Scientist: The target is a TfoX N-terminal domain-containing protein from Hyphomicrobiales: MTARKPTSAAPEAETRLYAAAVAATEGCELKGATMPYTSINGNMYSFLDKNGVVAIRLGEAERVELGQIGGEPYVHESGAAMKEYMSLPSSILADGKSAAGWLTRSLAFAATLKPKATARSKKA

The starting binder is a nanobody, numbered sequentially along its chain: EVQLVESGGGLVQAGESLRLSCAASGSISRILAMGWYRQPPGKQREGVAAITSSGYTHYAESVKGRFAISKANAKNTVYLQMNSLRPEDTAVYYCKVFSRNDDYWGQGTQVTVSS

Structure prediction before any mutation:
Amino acid sequence: MTARKPTSAAPEAETRLYAAAVAATEGCELKGATMPYTSINGNMYSFLDKNGVVAIRLGEAERVELGQIGGEPYVHESGAAMKEYMSLPSSILADGKSAAGWLTRSLAFAATLKPKATARSKKA
Amino acid sequence: EVQLVESGGGLVQAGESLRLSCAASGSISRILAMGWYRQPPGKQREGVAAITSSGYTHYAESVKGRFAISKANAKNTVYLQMNSLRPEDTAVYYCKVFSRNDDYWGQGTQVTVSS
Repeated sequence: MTARKPTSAAPEAETRLYAAAVAATEGCELKGATMPYTSINGNMYSFLDKNGVVAIRLGEAERVELGQIGGEPYVHESGAAMKEYMSLPSSILADGKSAAGWLTRSLAFAATLKPKATARSKKA
Repeated sequence: EVQLVESGGGLVQAGESLRLSCAASGSISRILAMGWYRQPPGKQREGVAAITSSGYTHYAESVKGRFAISKANAKNTVYLQMNSLRPEDTAVYYCKVFSRNDDYWGQGTQVTVSS
């Protein structure tokens, strides 16, 4: 079966790096087509924006840590600040081991968040 | 089907410890993470701790340093060691398993911490 292309709006290189980082991260699943993302509990915890920036949702301690190595609070192109999100430095995205480590931290944080109504919780 | 069986709850005095366990059984797709939530009396359910399939942990600030989450992969079992318990830790504690296809909740186990 020939794989159908995801139609991400982001540059191809960052799309491939983000997809590879997610694939290398145990417990993460890549979702979405136009905007690739990860979620758990119905809570999105990382995504690739159309400019090739990976945004990653983290607990406070991890946000401080990432900020010390070049991460910045993520601001959507609309100007809206996104709570708990940091930009993932391109140097980290390019280093698959490092990117997977940050995705793992993000997954653990997201798994403590309040479930959203859109979660895949068991239903009758 | 999938079942989550919590155990280890009970009534204890402040400062004491409890260990919760949650065993998952049935047709579960790949487990991505496991965790504990709690619902204090009259409050909404809140996250307590989570552990990823790779073993990375995260804790709510209110329990950090006192609680420890761990797992036994071969048994699809997650544990919560609760030390230095306080009356404000009183709640029904729920196990949650995050799998590839679905998320599952346990039935809950009561933890009551008296002063």

Colleague: All structures and outcomes here are computed predictions, untested by experiment.

Scientist: Do S53→K and S99→N make this nanobody a better binder?

Colleague: No, it is predicted to be far worse. Binder S53, in CDR2, rests against target E26, while S99 in CDR3 has no regular partner. Lysine could in principle pair with glutamate, but the mutant has no reliable modelled pose, so the cause is unclear.

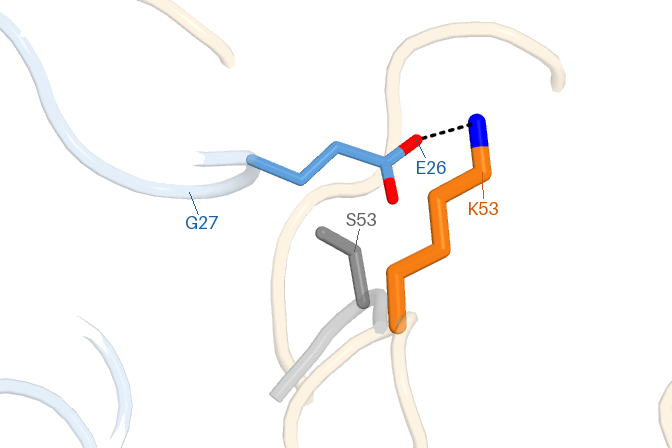
Binder S53→K near target E26 and G27, with the old side chain gray, the new one orange and target residues blue. Dashes in these pictures mark polar contacts in a single prediction; the text counts only contacts that most of the models share.

Scientist: Could you say whether R100→N with D103→Y is favourable for binding?

Colleague: Strongly unfavourable, by prediction. In the parent's CDR3, R100 forms a salt bridge with target E29, and D103 makes backbone hydrogen bonds with target R120 and K122. Both binder charges disappear, but without a dependable pose, neither substitution can be singled out.

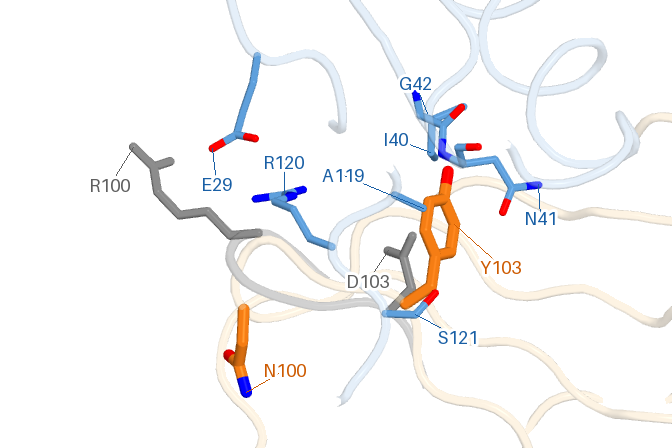
Binder R100→N and D103→Y, overlaid on the parent's pose, near target E29, N41 and R120.

Scientist: F98→G with N101→R would impair recognition of the target. True?

Colleague: True, predicted recognition is severely impaired. In CDR3, F98 lies against target I40, N41 and A111, while binder N101 only grazes target R120. Glycine removes the ring and may leave a gap, though the mutant's placement is uncertain.

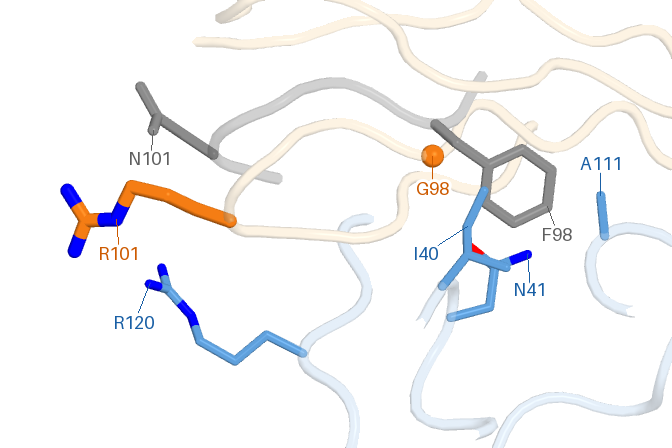
Binder F98→G and N101→R beside target I40, N41, A111 and R120.

Scientist: Do H58→N and R100→K make a better binder?

Colleague: No, a worse one in the predictions. In CDR2, N58 keeps histidine's contacts with target A108, F109 and T112 and adds a hydrogen bond to T112. Binder K100 only brushes target E29, losing the salt bridge. An added hydrogen bond evidently doesn't guarantee a gain.

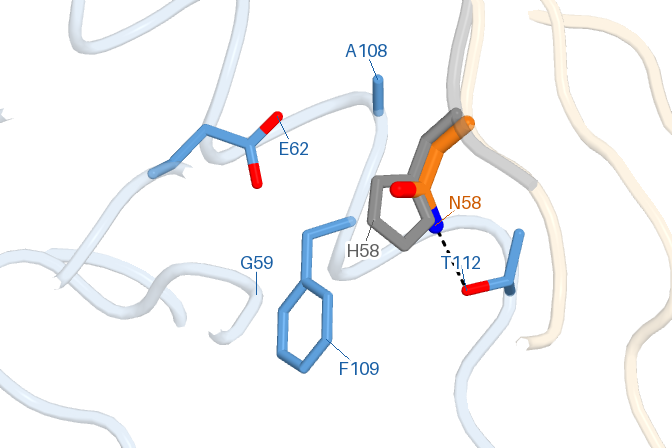
Binder H58→N near target A108, F109 and T112.

Scientist: Is K96→Y with D103→E a favourable change?

Colleague: No, it is computed to be highly unfavourable, with no trustworthy pose. The parent's K96, in CDR3, hydrogen-bonds to target N41, and a rigid ring may not reproduce that reach. Binder E103 keeps its charge but is longer, which could also matter.

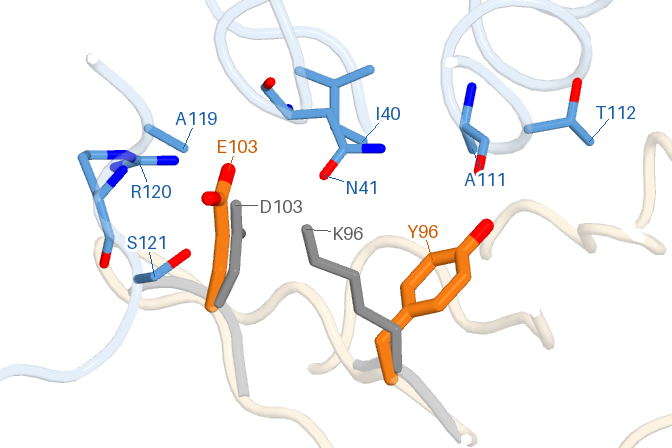
Binder K96→Y and D103→E, overlaid on the parent's pose, near target N41, R120 and S121.

Scientist: F98→Y with D103→S would impair recognition. True?

Colleague: True, modelled recognition falls sharply, and no clear pose emerges. Tyrosine adds a hydroxyl where the binder's ring meets target I40, N41 and A111, possibly crowding it. Serine removes a negative charge near target R120 and K122. Either could be responsible.

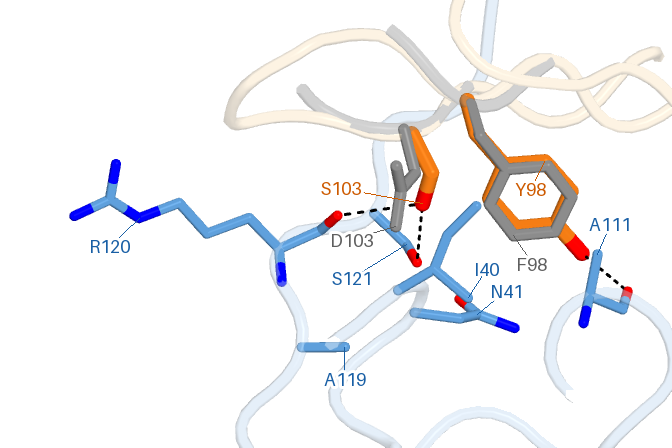
Binder F98→Y and D103→S near target I40, N41, A111 and R120.

Scientist: Do N101→G and D102→A make a better binder?

Colleague: Yes, they are predicted to, and this mutant becomes the parent. Both original CDR3 residues merely skim target R120, and neither replacement holds a steady contact. Those contacts don't explain the gain; perhaps smaller side chains let the loop settle more easily.

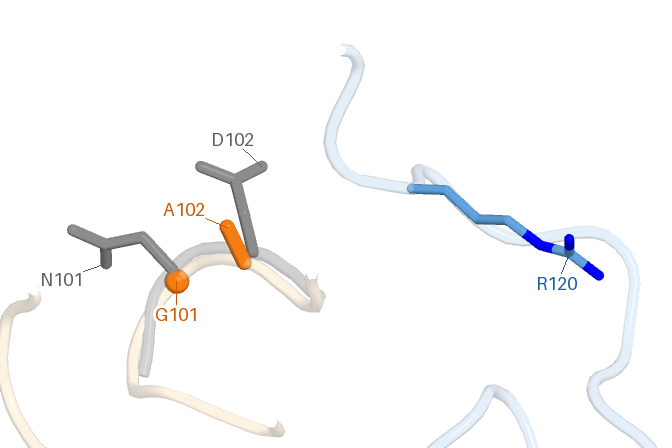
Binder N101→G and D102→A near target R120.

Scientist: Could you say whether T52→I with R100→N is favourable?

Colleague: It is predicted to be very unfavourable. The parent's T52, in CDR2, sits against target helix residues T104, L107 and A108, while its R100 now only grazes target E29. Isoleucine may be too bulky against the helix, but there is no firm pose to confirm that.

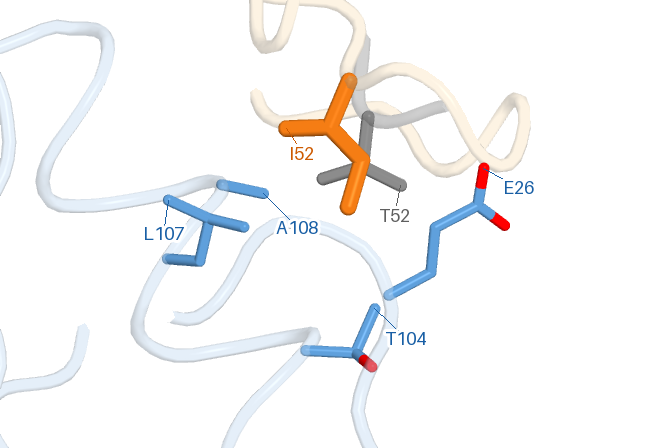
Binder T52→I beside target T104, L107 and A108.

Scientist: A50→L with S54→P would impair recognition. True?

Colleague: True, the predicted loss is large and the pose unresolved. In CDR2, A50 contacts target A111, and binder S54 lightly touches target E26 and T104. Leucine may overfill the space, while proline could distort the loop.

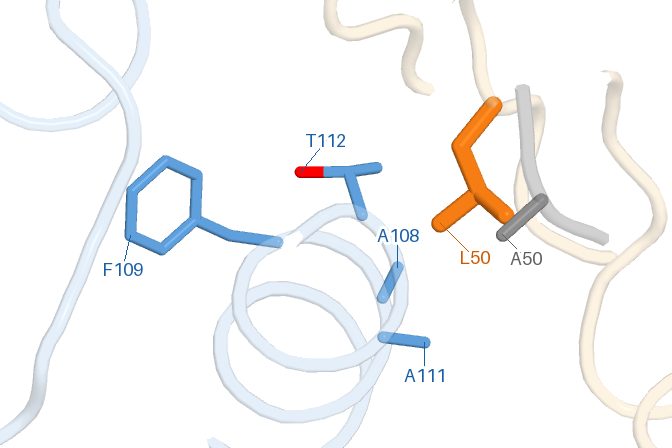
Binder A50→L near target A108, A111 and T112.

Scientist: Do L32→D and Y104→S improve the binder?

Colleague: No, it is expected to be much worse, with no settled pose. In CDR1, L32 lies against target G27, while Y104 in the parent's CDR3 has no lasting contact. Aspartate would bring negative charge near target E26 and E29, so repulsion is plausible, though serine may contribute to the loss.

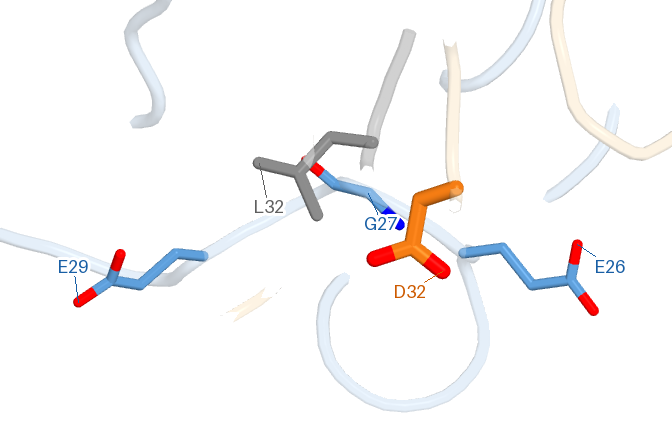
Binder L32→D near target E26, G27 and E29.

Scientist: Is S53→T with D103→R favourable for binding?

Colleague: No, the prediction is strongly unfavourable. Binder S53 now hydrogen-bonds to target E26, and binder D103 skims target N41, R120 and S121. Threonine's methyl could disturb that bond, or arginine could be repelled by the target's basic tail. The mutant's pose is too uncertain to tell.

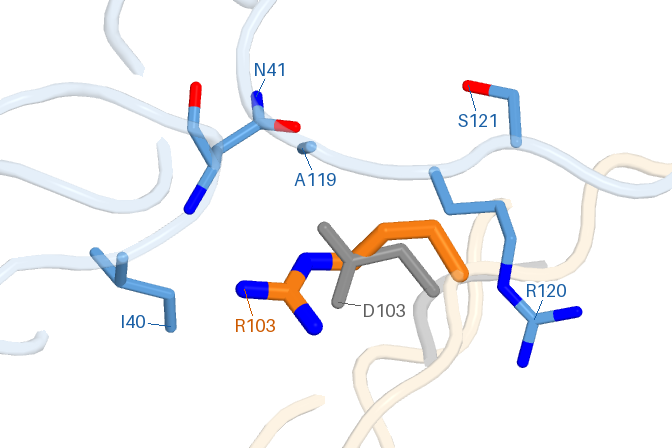
Binder D103→R near target N41, R120 and S121.

Scientist: R30→K with Y56→R would impair recognition. True?

Colleague: True, computed recognition is far poorer, with no reliable pose. R30 in CDR1 scarcely reaches target E26, but Y56 in CDR2 hydrogen-bonds to target E62 and lies along target T104, R105 and A108. Swapping that ring for a positive charge near R105 may be costly, though the substitution isn't isolated.

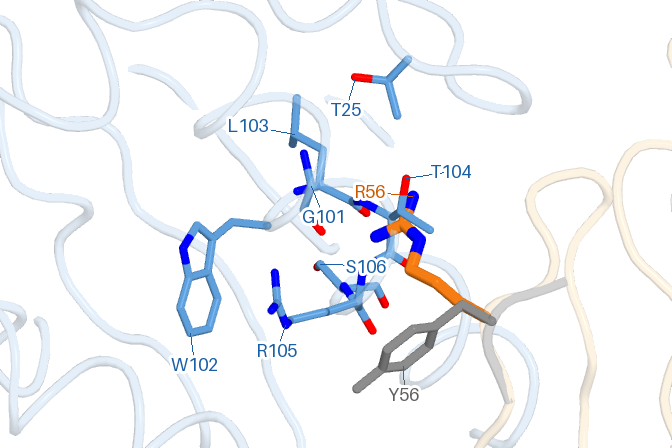
Binder Y56→R, overlaid on the parent's pose, near target T104 and R105.

Scientist: Do S54→N and F98→L make a better binder?

Colleague: No, a far worse one by prediction, and its placement is unclear. Binder S54 makes only glancing contacts, whereas F98 covers target I40, N41 and A111. Leucine is still hydrophobic, so the ring's shape may matter, although asparagine could share the blame.

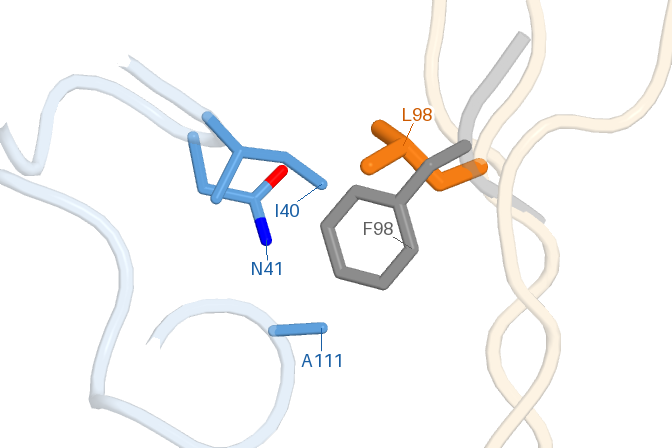
Binder F98→L beside target I40, N41 and A111.

Scientist: Could you say whether S54→T with D103→N is favourable?

Colleague: It is modelled as very unfavourable, without a convincing pose. In the parent, S54 just brushes target E26 and T104, and D103 does likewise with target N41, R120 and S121. Such light contacts don't explain the loss, though aspartate's charge may suit the target's basic tail.

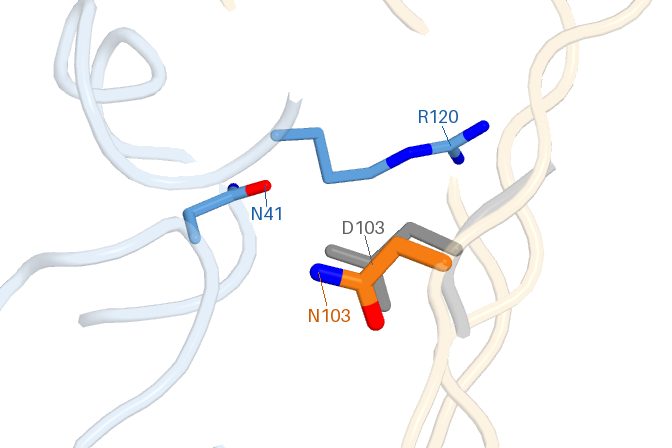
Binder D103→N near target N41 and R120.

Scientist: L32→R with H58→Y would impair recognition. True?

Colleague: Not true; predicted recognition improves, and this mutant becomes the parent. Where leucine met only target G27, binder R32 hydrogen-bonds to the backbone of target G27 and S39, contacts I40 and forms a salt bridge with E29. A long, positive hydrogen-bond donor seems suited to that patch. Binder Y58 keeps target A108, F109 and T112 and also reaches G59 and E62, while binder T52 loses target T104. Either substitution, or both, could supply the gain.

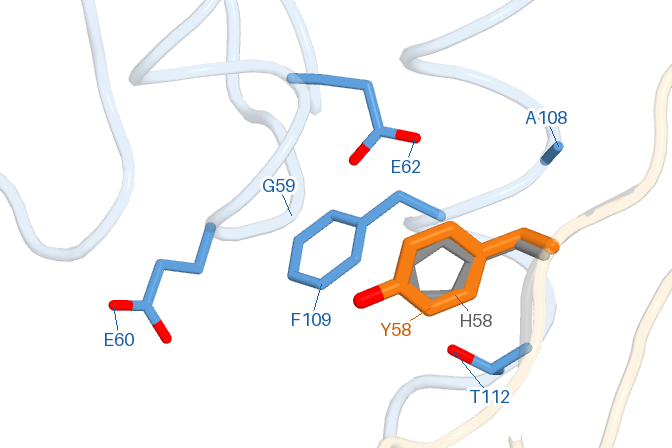
Binder H58→Y near target G59, E62, A108, F109 and T112.

Scientist: Do A50→G and S53→L make a better binder?

Colleague: No, it is predicted to be much worse, with no dependable pose. Glycine removes the methyl that meets target A111, and leucine's side chain cannot make serine's hydrogen bond to target E26. Both losses could matter.

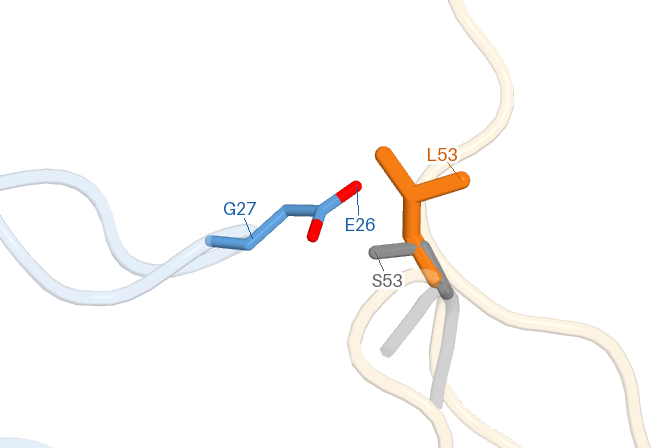
Binder S53→L, overlaid on the parent's pose, near target E26 and G27.

Scientist: Is Y58→H with R100→K a favourable change?

Colleague: It is about neutral in the predictions, so the parent stays. Binder H58 keeps target A108, F109 and T112 but gives up G59 and E62, while binder T52 regains target T104. Neither K100 nor R32 in this mutant forms a salt bridge with target E29. Those bridges and tyrosine's extra reach therefore seem dispensable here. That also casts suspicion on asparagine in the earlier H58→N and R100→K mutant, though its parent differs.

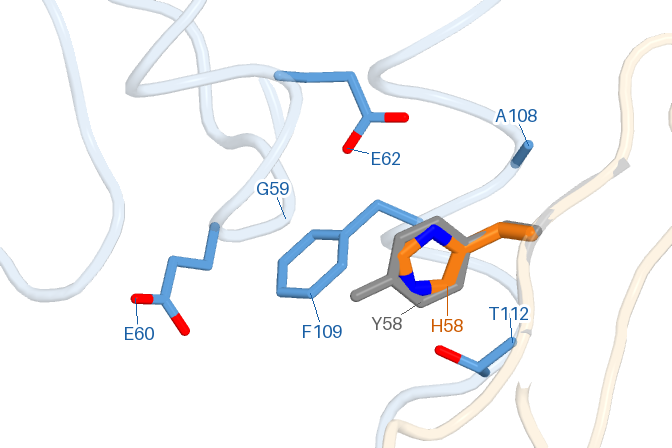
Binder Y58→H near target G59, E62, A108, F109 and T112.

Scientist: Which design is best overall?

Colleague: The one carrying L32→R, H58→Y, N101→G and D102→A. It is predicted to be far better than the start, with a confidently modelled interface: EVQLVESGGGLVQAGESLRLSCAASGSISRIRAMGWYRQPPGKQREGVAAITSSGYTYYAESVKGRFAISKANAKNTVYLQMNSLRPEDTAVYYCKVFSRGADYWGQGTQVTVSS

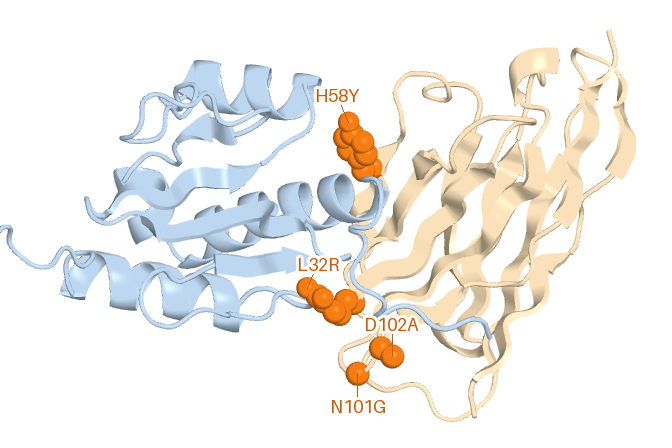
The whole final complex, with the target pale blue, the binder pale orange and side chains that differ from the start as orange spheres.

Scientist: What does this target want from a binder?

Colleague: Along the target helix from T104 to T112, the predictions favor small binder residues, A50 and T52, alongside rings: Y56, which hydrogen-bonds to target E62, and tyrosine or histidine at binder position 58. At the target's acidic loop from E26 to E29, they favor hydrogen-bond donors, binder S53 and R32. Binder position 100 appears to tolerate lysine as well as arginine, at least with R32 present.

Around target I40 and N41, they favor the binder's F98 ring, with its K96 and framework Y37 bonding to target N41. Binder Y37 also bonds to the backbone of target A111 and L113, and binder Q44 to target K114, though neither is varied. In CDR3, they favor small residues at 101 and 102 and aspartate at 103, with binder D103 and framework W105 pairing backbone to backbone with the target's tail.

The predictions argue against negative charge at binder position 32, resizing A50, enlarging T52, S53 or S54, and replacing Y56, K96, F98 or D103. Because every mutant carries paired substitutions, each of these single-position preferences remains an inference.